The target was a YHS domain-containing protein from Chloroflexota: MSVAIDPVCGMEVEIHDEALTATIDVASLSVATQPGRTAGAPDPNVAGGERFWFCGRGCLLDFQDEPERFLDAGFQPSGM

The starting antibody Fv, numbered sequentially along each chain, was: VH: QVQLQQSGAELVRPGTSVKISCKASGYTFTDHYMGWVKQRPGHGLEWIGDIDPKDGKTNYNEKFKGKATLTADTSSSTAYMQLSSLTSEDSAVYFCATYIHSVAYWGQGTTLTVSS VL: DIQMTQSSSSFSVSLGDRTTITCKASEDLGNHLAWFQQKPGNAPRLLISGVSNLQTGVPSRFSGSGSGKDYTLSITSLQTEDVATYYCQQDRSATVTFGGGTKLEIK

Structure prediction before any mutation:
Amino acid sequence: MSVAIDPVCGMEVEIHDEALTATIDVASLSVATQPGRTAGAPDPNVAGGERFWFCGRGCLLDFQDEPERFLDAGFQPSGM
Amino acid sequence: QVQLQQSGAELVRPGTSVKISCKASGYTFTDHYMGWVKQRPGHGLEWIGDIDPKDGKTNYNEKFKGKATLTADTSSSTAYMQLSSLTSEDSAVYFCATYIHSVAYWGQGTTLTVSS
Amino acid sequence: DIQMTQSSSSFSVSLGDRTTITCKASEDLGNHLAWFQQKPGNAPRLLISGVSNLQTGVPSRFSGSGSGKDYTLSITSLQTEDVATYYCQQDRSATVTFGGGTKLEIK
Repeated sequence: MSVAIDPVCGMEVEIHDEALTATIDVASLSVATQPGRTAGAPDPNVAGGERFWFCGRGCLLDFQDEPERFLDAGFQPSGM
Repeated sequence: QVQLQQSGAELVRPGTSVKISCKASGYTFTDHYMGWVKQRPGHGLEWIGDIDPKDGKTNYNEKFKGKATLTADTSSSTAYMQLSSLTSEDSAVYFCATYIHSVAYWGQGTTLTVSS
Repeated sequence: DIQMTQSSSSFSVSLGDRTTITCKASEDLGNHLAWFQQKPGNAPRLLISGVSNLQTGVPSRFSGSGSGKDYTLSITSLQTEDVATYYCQQDRSATVTFGGGTKLEIK
């Protein structure tokens, strides 16, 4: 079983077909070239796109609203 | 100003289908998930599911799989919910809602009455 | 699914008094707990997100607290406009669920 880390809360998420996920065009974000920023999985269908997984709908909505905040190297996830 | 304008009240017979609309304005429609909530007297609030208008990806409450179908039309900035095989249990007020910069916005509600 | 229980369906409270509304979850929510207010004929209004984060325009007499499975909404110095039904909501999981609601009335 593959796992990913929810970029908002920092929890492990099992990767499967019905998992909550979003692909963001990270290459268009100012954080894209920041050393140590949080990285998603490369999306082969979107150049510069990165996929992220979420433990719950609240994390997905928070991330979608402010992706640069949660990808910033200085961001510390809450752990839940 | 952000607004979610829902279609008007519906009176329908059991066994039919209905499609409720939620027209969004005042923000970039494709940047925010659109959720749907059912409210019946005595049953409080039930989350039905949501849709990402950017690509049509949906997440459903298991209780509403097969009952509700969520779609979005980006050209009109309108989200839709279709309810099928209607019974009296589907009589309720239905709301659309979205979050924008940590603020929740709700449609005015659409009353559905299923009557034989 | 995470079940959300509000054990009291209604309270009668005097103007100016303090009241609390409780919400119990079947699983730990972390900070994924919100409170909504709804008045008859209106859509719900988000009051508090992330357990304790008061939304813009919500009076400071409202506050939220709790952790794990147990959460409270506090209202100090109750006003007539606070007569409403209050719902807790979790979005910790993929399926969002609400509590059954607590109706607040004035004696």

Every structure and effect on binding described here was computed, not measured in an experiment.

Light-chain R92V reduced predicted binding relative to the starting design. The CDR-L3 arginine had only grazed target M11, C55, G56 and M80, and with valine the model found no reliable binding pose. Such faint contacts did not explain the loss, and the edit was dropped.

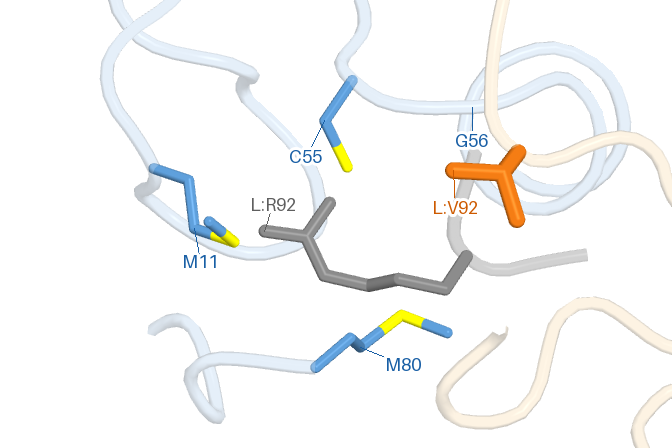
Light-chain R92V, with the old side chain in gray, the new one in orange, and target M11, C55, G56 and M80 in blue. Throughout, dashed lines are the polar contacts of just the one model drawn; the text goes by what most predictions agree on, which may be fewer bonds.

Heavy-chain D31T + light-chain A94Q left predicted binding essentially unchanged, and neither was kept. Threonine, like aspartate, only brushed target Q64. Glutamine preserved alanine's packing against target L20 and added a backbone hydrogen bond to R57, without evident benefit.

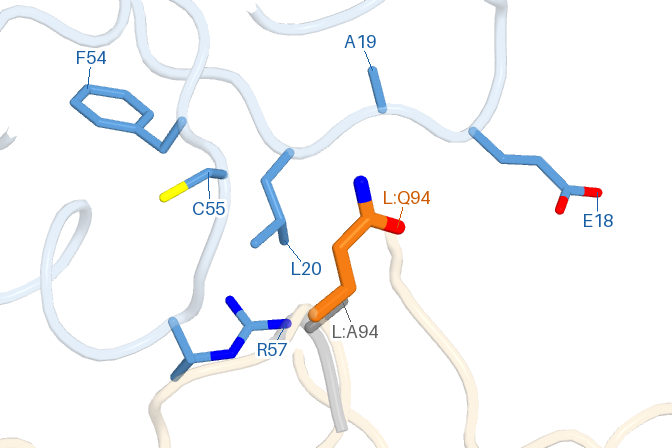
Light-chain A94Q beside target L20, C55 and R57.

Heavy-chain K57L + light-chain D28N was computed to be neutral, so the starting design remained the current lead. Leucine packed against target T21, which lysine had scarcely reached, while asparagine rested on target M80 as aspartate had.

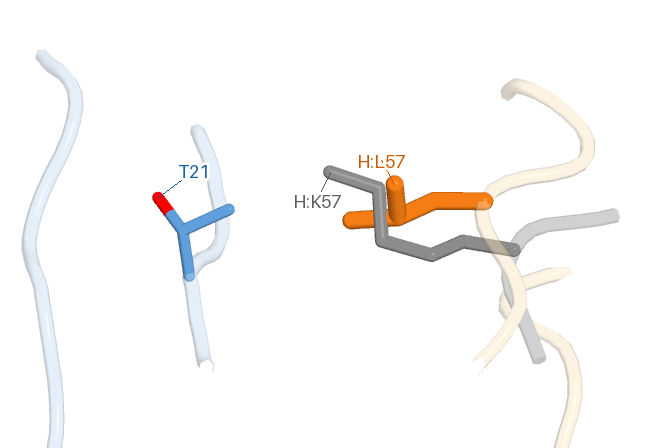
Heavy-chain K57L beside target T21.

With heavy-chain K57N + light-chain H32V, the antibody was far less likely to bind, by the model. Lysine had lightly touched target T21, and histidine target C59 and M80, but the variant could not be placed with confidence. Neither edit could be blamed alone, and both were discarded.

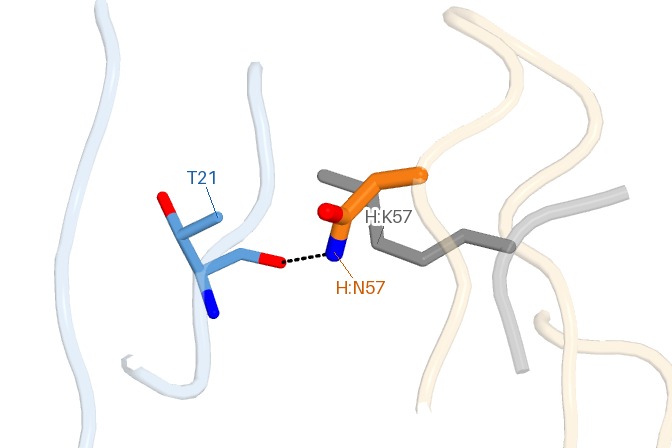
Heavy-chain K57N with target T21.

Heavy-chain Y99D + H101K improved predicted binding and became the current lead. In CDR-H3, aspartate kept tyrosine's packing against target L61 and added a salt bridge to R57, already paired with heavy-chain D50. Lysine only grazed target D65, losing histidine's backbone hydrogen bond. Elsewhere, heavy-chain N59 gained a hydrogen bond to the target E18 backbone. Extra negative charge around the target arginine plausibly helped, though the edits were not tested separately.

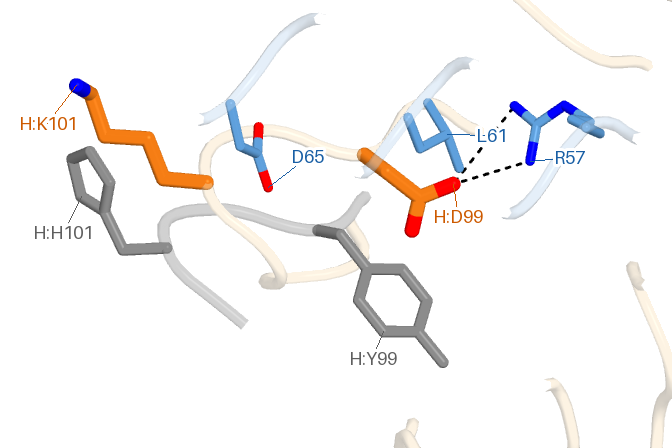
Heavy-chain Y99D + H101K with target R57, L61 and D65.

Heavy-chain D50E + light-chain G30L made no appreciable difference to predicted binding and was set aside. The longer acid retained the salt bridge to target R57, suggesting some tolerance in side-chain length. Leucine packed against target M11, whereas glycine had skimmed M80, but heavy-chain N59 lost its bond to target E18.

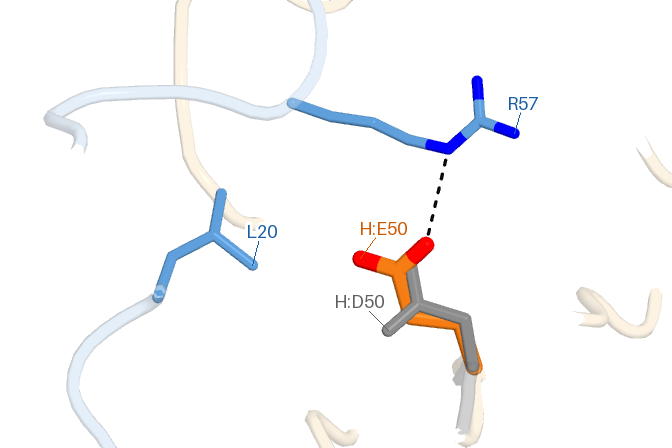
Heavy-chain D50E near target L20 and R57.

Heavy-chain S102D + light-chain R92G was expected to reduce affinity sharply and was rejected. Serine had hydrogen-bonded to target D65; aspartate lost that bonding and put a negative charge near target D62. Glycine gave up the packing that arginine made against target M80 in the current lead, and neighboring light-chain D91 stopped packing against target R57 and G58. Charge repulsion and a loosened CDR-L3 may both have contributed.

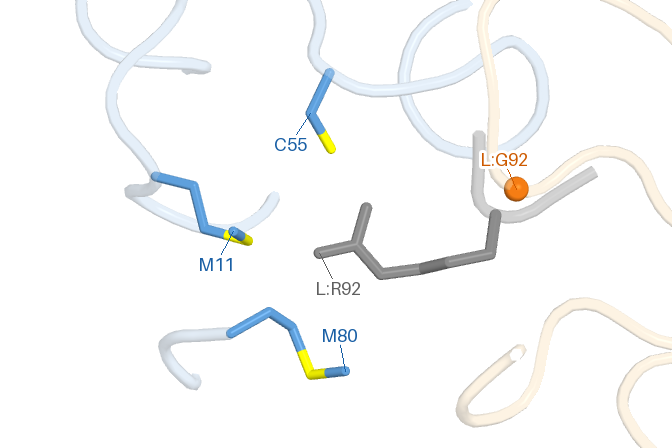
Light-chain R92G with target M11, C55 and M80.

For light-chain D91A + R92W, the predicted effect was negative, and the current lead stood. Alanine still lay against target R57 but lacked aspartate's packing against G58 and its backbone-to-backbone hydrogen bonds with both residues. Tryptophan, despite its bulk, abandoned target M80 and only brushed G56 and R57. Because side-chain edits had cost backbone bonds, the loop had probably shifted.

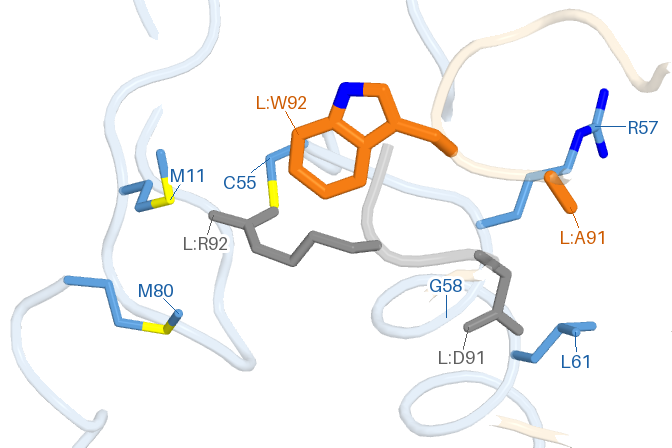
Light-chain D91A + R92W near target R57, G58 and M80.

Heavy-chain K57R + light-chain H32N was computed to be strongly unfavorable and was not kept. In the current lead, lysine hydrogen-bonded to the backbones of target D17 and A19. Arginine lost the A19 bond and approached the similarly charged target R51. Asparagine, smaller than histidine, surrendered the packing against target G58 and C59. Either change could have driven the loss.

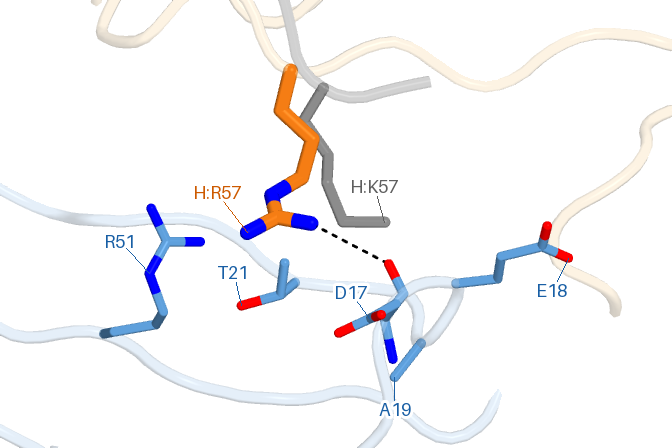
Heavy-chain K57R among target D17, A19, T21 and R51.

Heavy-chain T58P was expected to enhance affinity and joined the current lead. This CDR-H2 threonine had made no consistent target contact, and proline only grazed target E18, so direct contacts did not explain the gain. Elsewhere, heavy-chain D31 gained a backbone hydrogen bond to target Q64, and heavy-chain Y33 packed against target L20, while heavy-chain K57 and N59 lost contacts. The effect may have been indirect, through a small change in how the antibody sat.

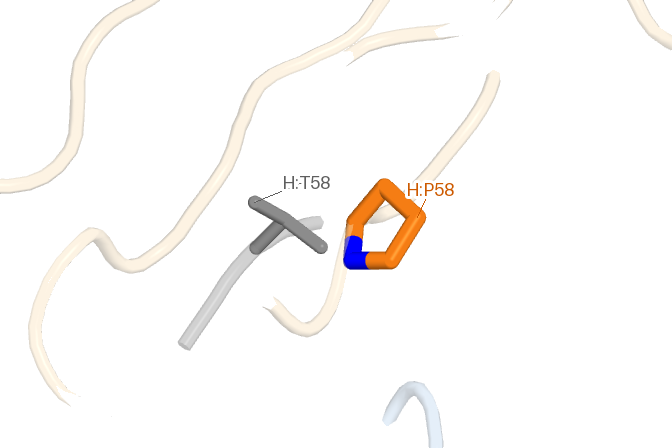
Heavy-chain T58P, with no target residue close enough to draw.

Light-chain D91Y + A94L greatly reduced predicted binding and was discarded. Tyrosine extended the packing at target R57 and G58 to L61, and leucine settled against target L20, which alanine had only brushed in the current lead. However, the backbone hydrogen bond between light-chain position 91 and target R57 disappeared, as did light-chain H32's packing against target C59. The added bulk may have disturbed a close backbone fit.

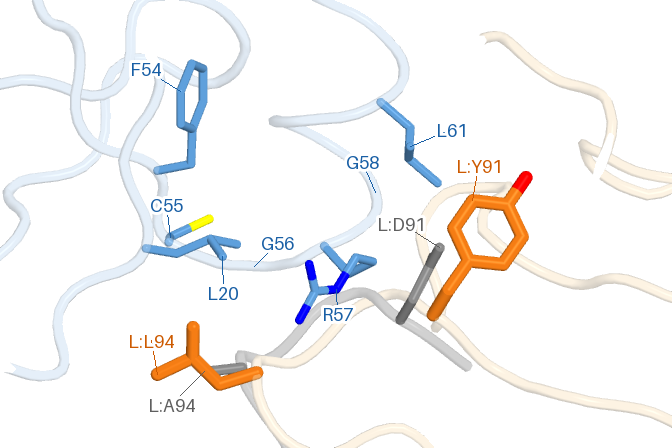
Light-chain D91Y + A94L with target L20, R57, G58 and L61.

Heavy-chain D99H + light-chain D91H made binding less likely, by the model, so both aspartates stayed. The heavy-chain histidine kept the packing against target L61 but lost the salt bridge to R57. The light-chain histidine kept the backbone bond to target G58 but lost the one to R57. Both edits thus removed bonds to the same arginine, a likely reason for the decline despite new hydrogen bonds elsewhere.

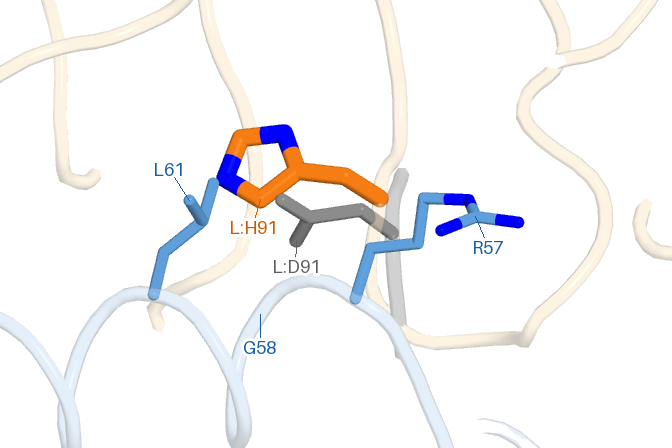
Light-chain D91H beside target R57, G58 and L61.

After heavy-chain P58A + light-chain L29I, predicted binding was about the same, and the current lead was retained. Like the residues they replaced, alanine only skimmed target E18 and isoleucine target M80. This suggested that the earlier gain at heavy-chain position 58 did not require proline's rigid ring.

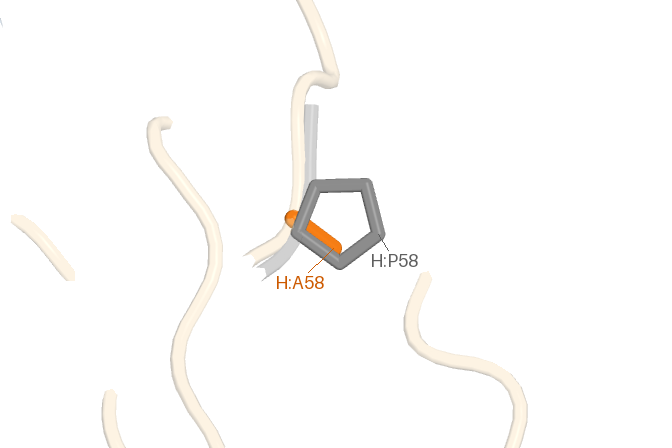
Heavy-chain P58A, with no target residue near enough to show.

Heavy-chain Y33H + light-chain H32Y was computed to be favorable and became the current lead. In CDR-H1, histidine preserved tyrosine's hydrogen bond to the target T21 backbone and its packing against L60, while exchanging L20 for A22. In CDR-L1, the longer tyrosine stayed against target G58, traded C59 for M80 and hydrogen-bonded to D62. Heavy-chain D52 also gained a bond to the target T23 backbone, and heavy-chain K54 packed against target T23 and V46, although heavy-chain D31 lost its bond to target Q64. The exchanged rings may have fitted their surroundings better, but neither could be credited alone.

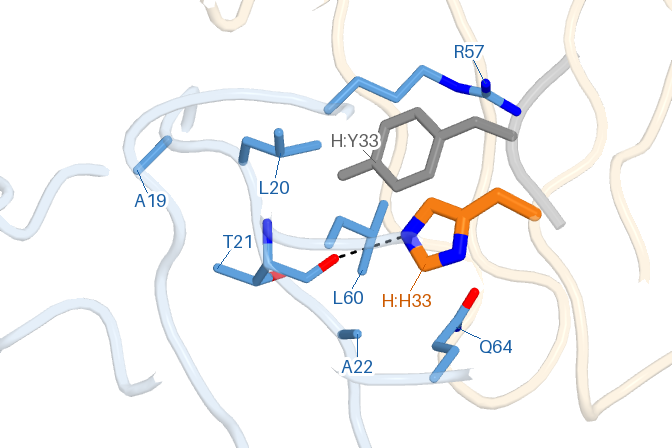
Heavy-chain Y33H among target L20, T21, A22 and L60.

Heavy-chain H32R + light-chain G30N had a negligible predicted effect and was not adopted. Where histidine had grazed target Q64, arginine bonded to its backbone, packed against Q64 and D65, and formed a salt bridge with D65. Asparagine only brushed target M80, and heavy-chain K57 lost its packing against target T21. The cost of stripping water from charged groups may have offset the new bonds.

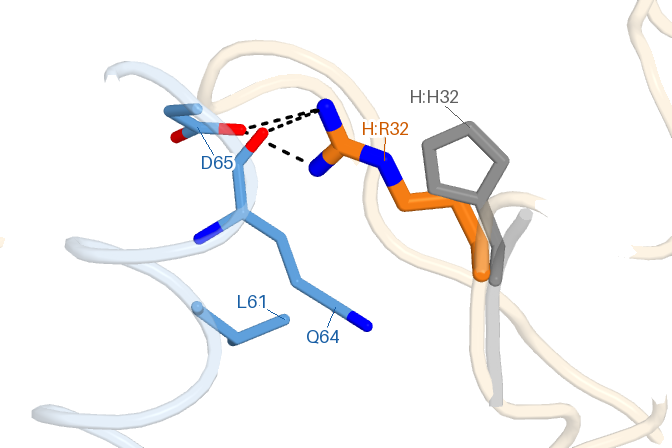
Heavy-chain H32R with target L61, Q64 and D65.

The best design carried heavy-chain Y33H + T58P + Y99D + H101K and light-chain H32Y. Its predicted binding was greatly improved over the start, with a confidently modelled interface, and its sequence was: VH: QVQLQQSGAELVRPGTSVKISCKASGYTFTDHHMGWVKQRPGHGLEWIGDIDPKDGKPNYNEKFKGKATLTADTSSSTAYMQLSSLTSEDSAVYFCATDIKSVAYWGQGTTLTVSS VL: DIQMTQSSSSFSVSLGDRTTITCKASEDLGNYLAWFQQKPGNAPRLLISGVSNLQTGVPSRFSGSGSGKDYTLSITSLQTEDVATYYCQQDRSATVTFGGGTKLEIK

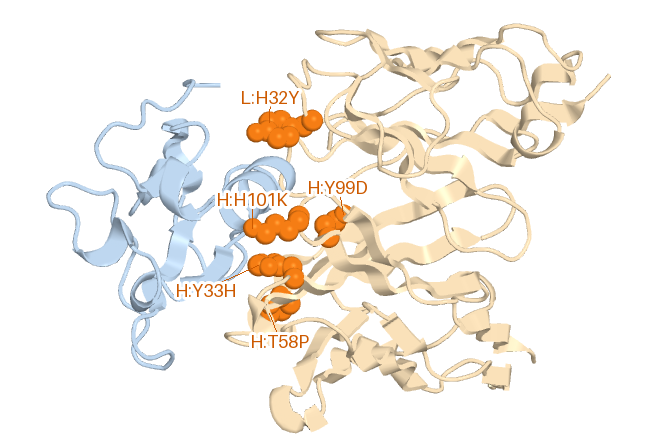
The final complex, with the target in pale blue, the antibody in pale orange and side chains that differ from the start as orange spheres.

Above all, the predictions favored surrounding target R57. Acids at heavy-chain positions 50 and 99 supplied salt bridges, with either aspartate or glutamate tolerated at 50, while light-chain D91 and S93 bonded to the arginine's backbone and light-chain V96 packed against it. They also favored keeping light-chain R92 beside target M80, and pairing heavy-chain H33, near target T21, A22 and L60, with light-chain Y32, an aromatic hydrogen-bond donor near target G58 and D62. In CDR-H2, proline or alanine suited heavy-chain position 58, and heavy-chain D52 and K57 offered polar side chains to the target backbone.

The predictions argued against replacing light-chain R92. More tentatively, because the evidence came from paired edits, they disfavored replacing light-chain D91, shrinking light-chain residue 32, and placing an acid near target D62 or an arginine near target R51. Extra contacts at target M11, Q64 or D65 were not enough to improve predicted binding in the variants that made them.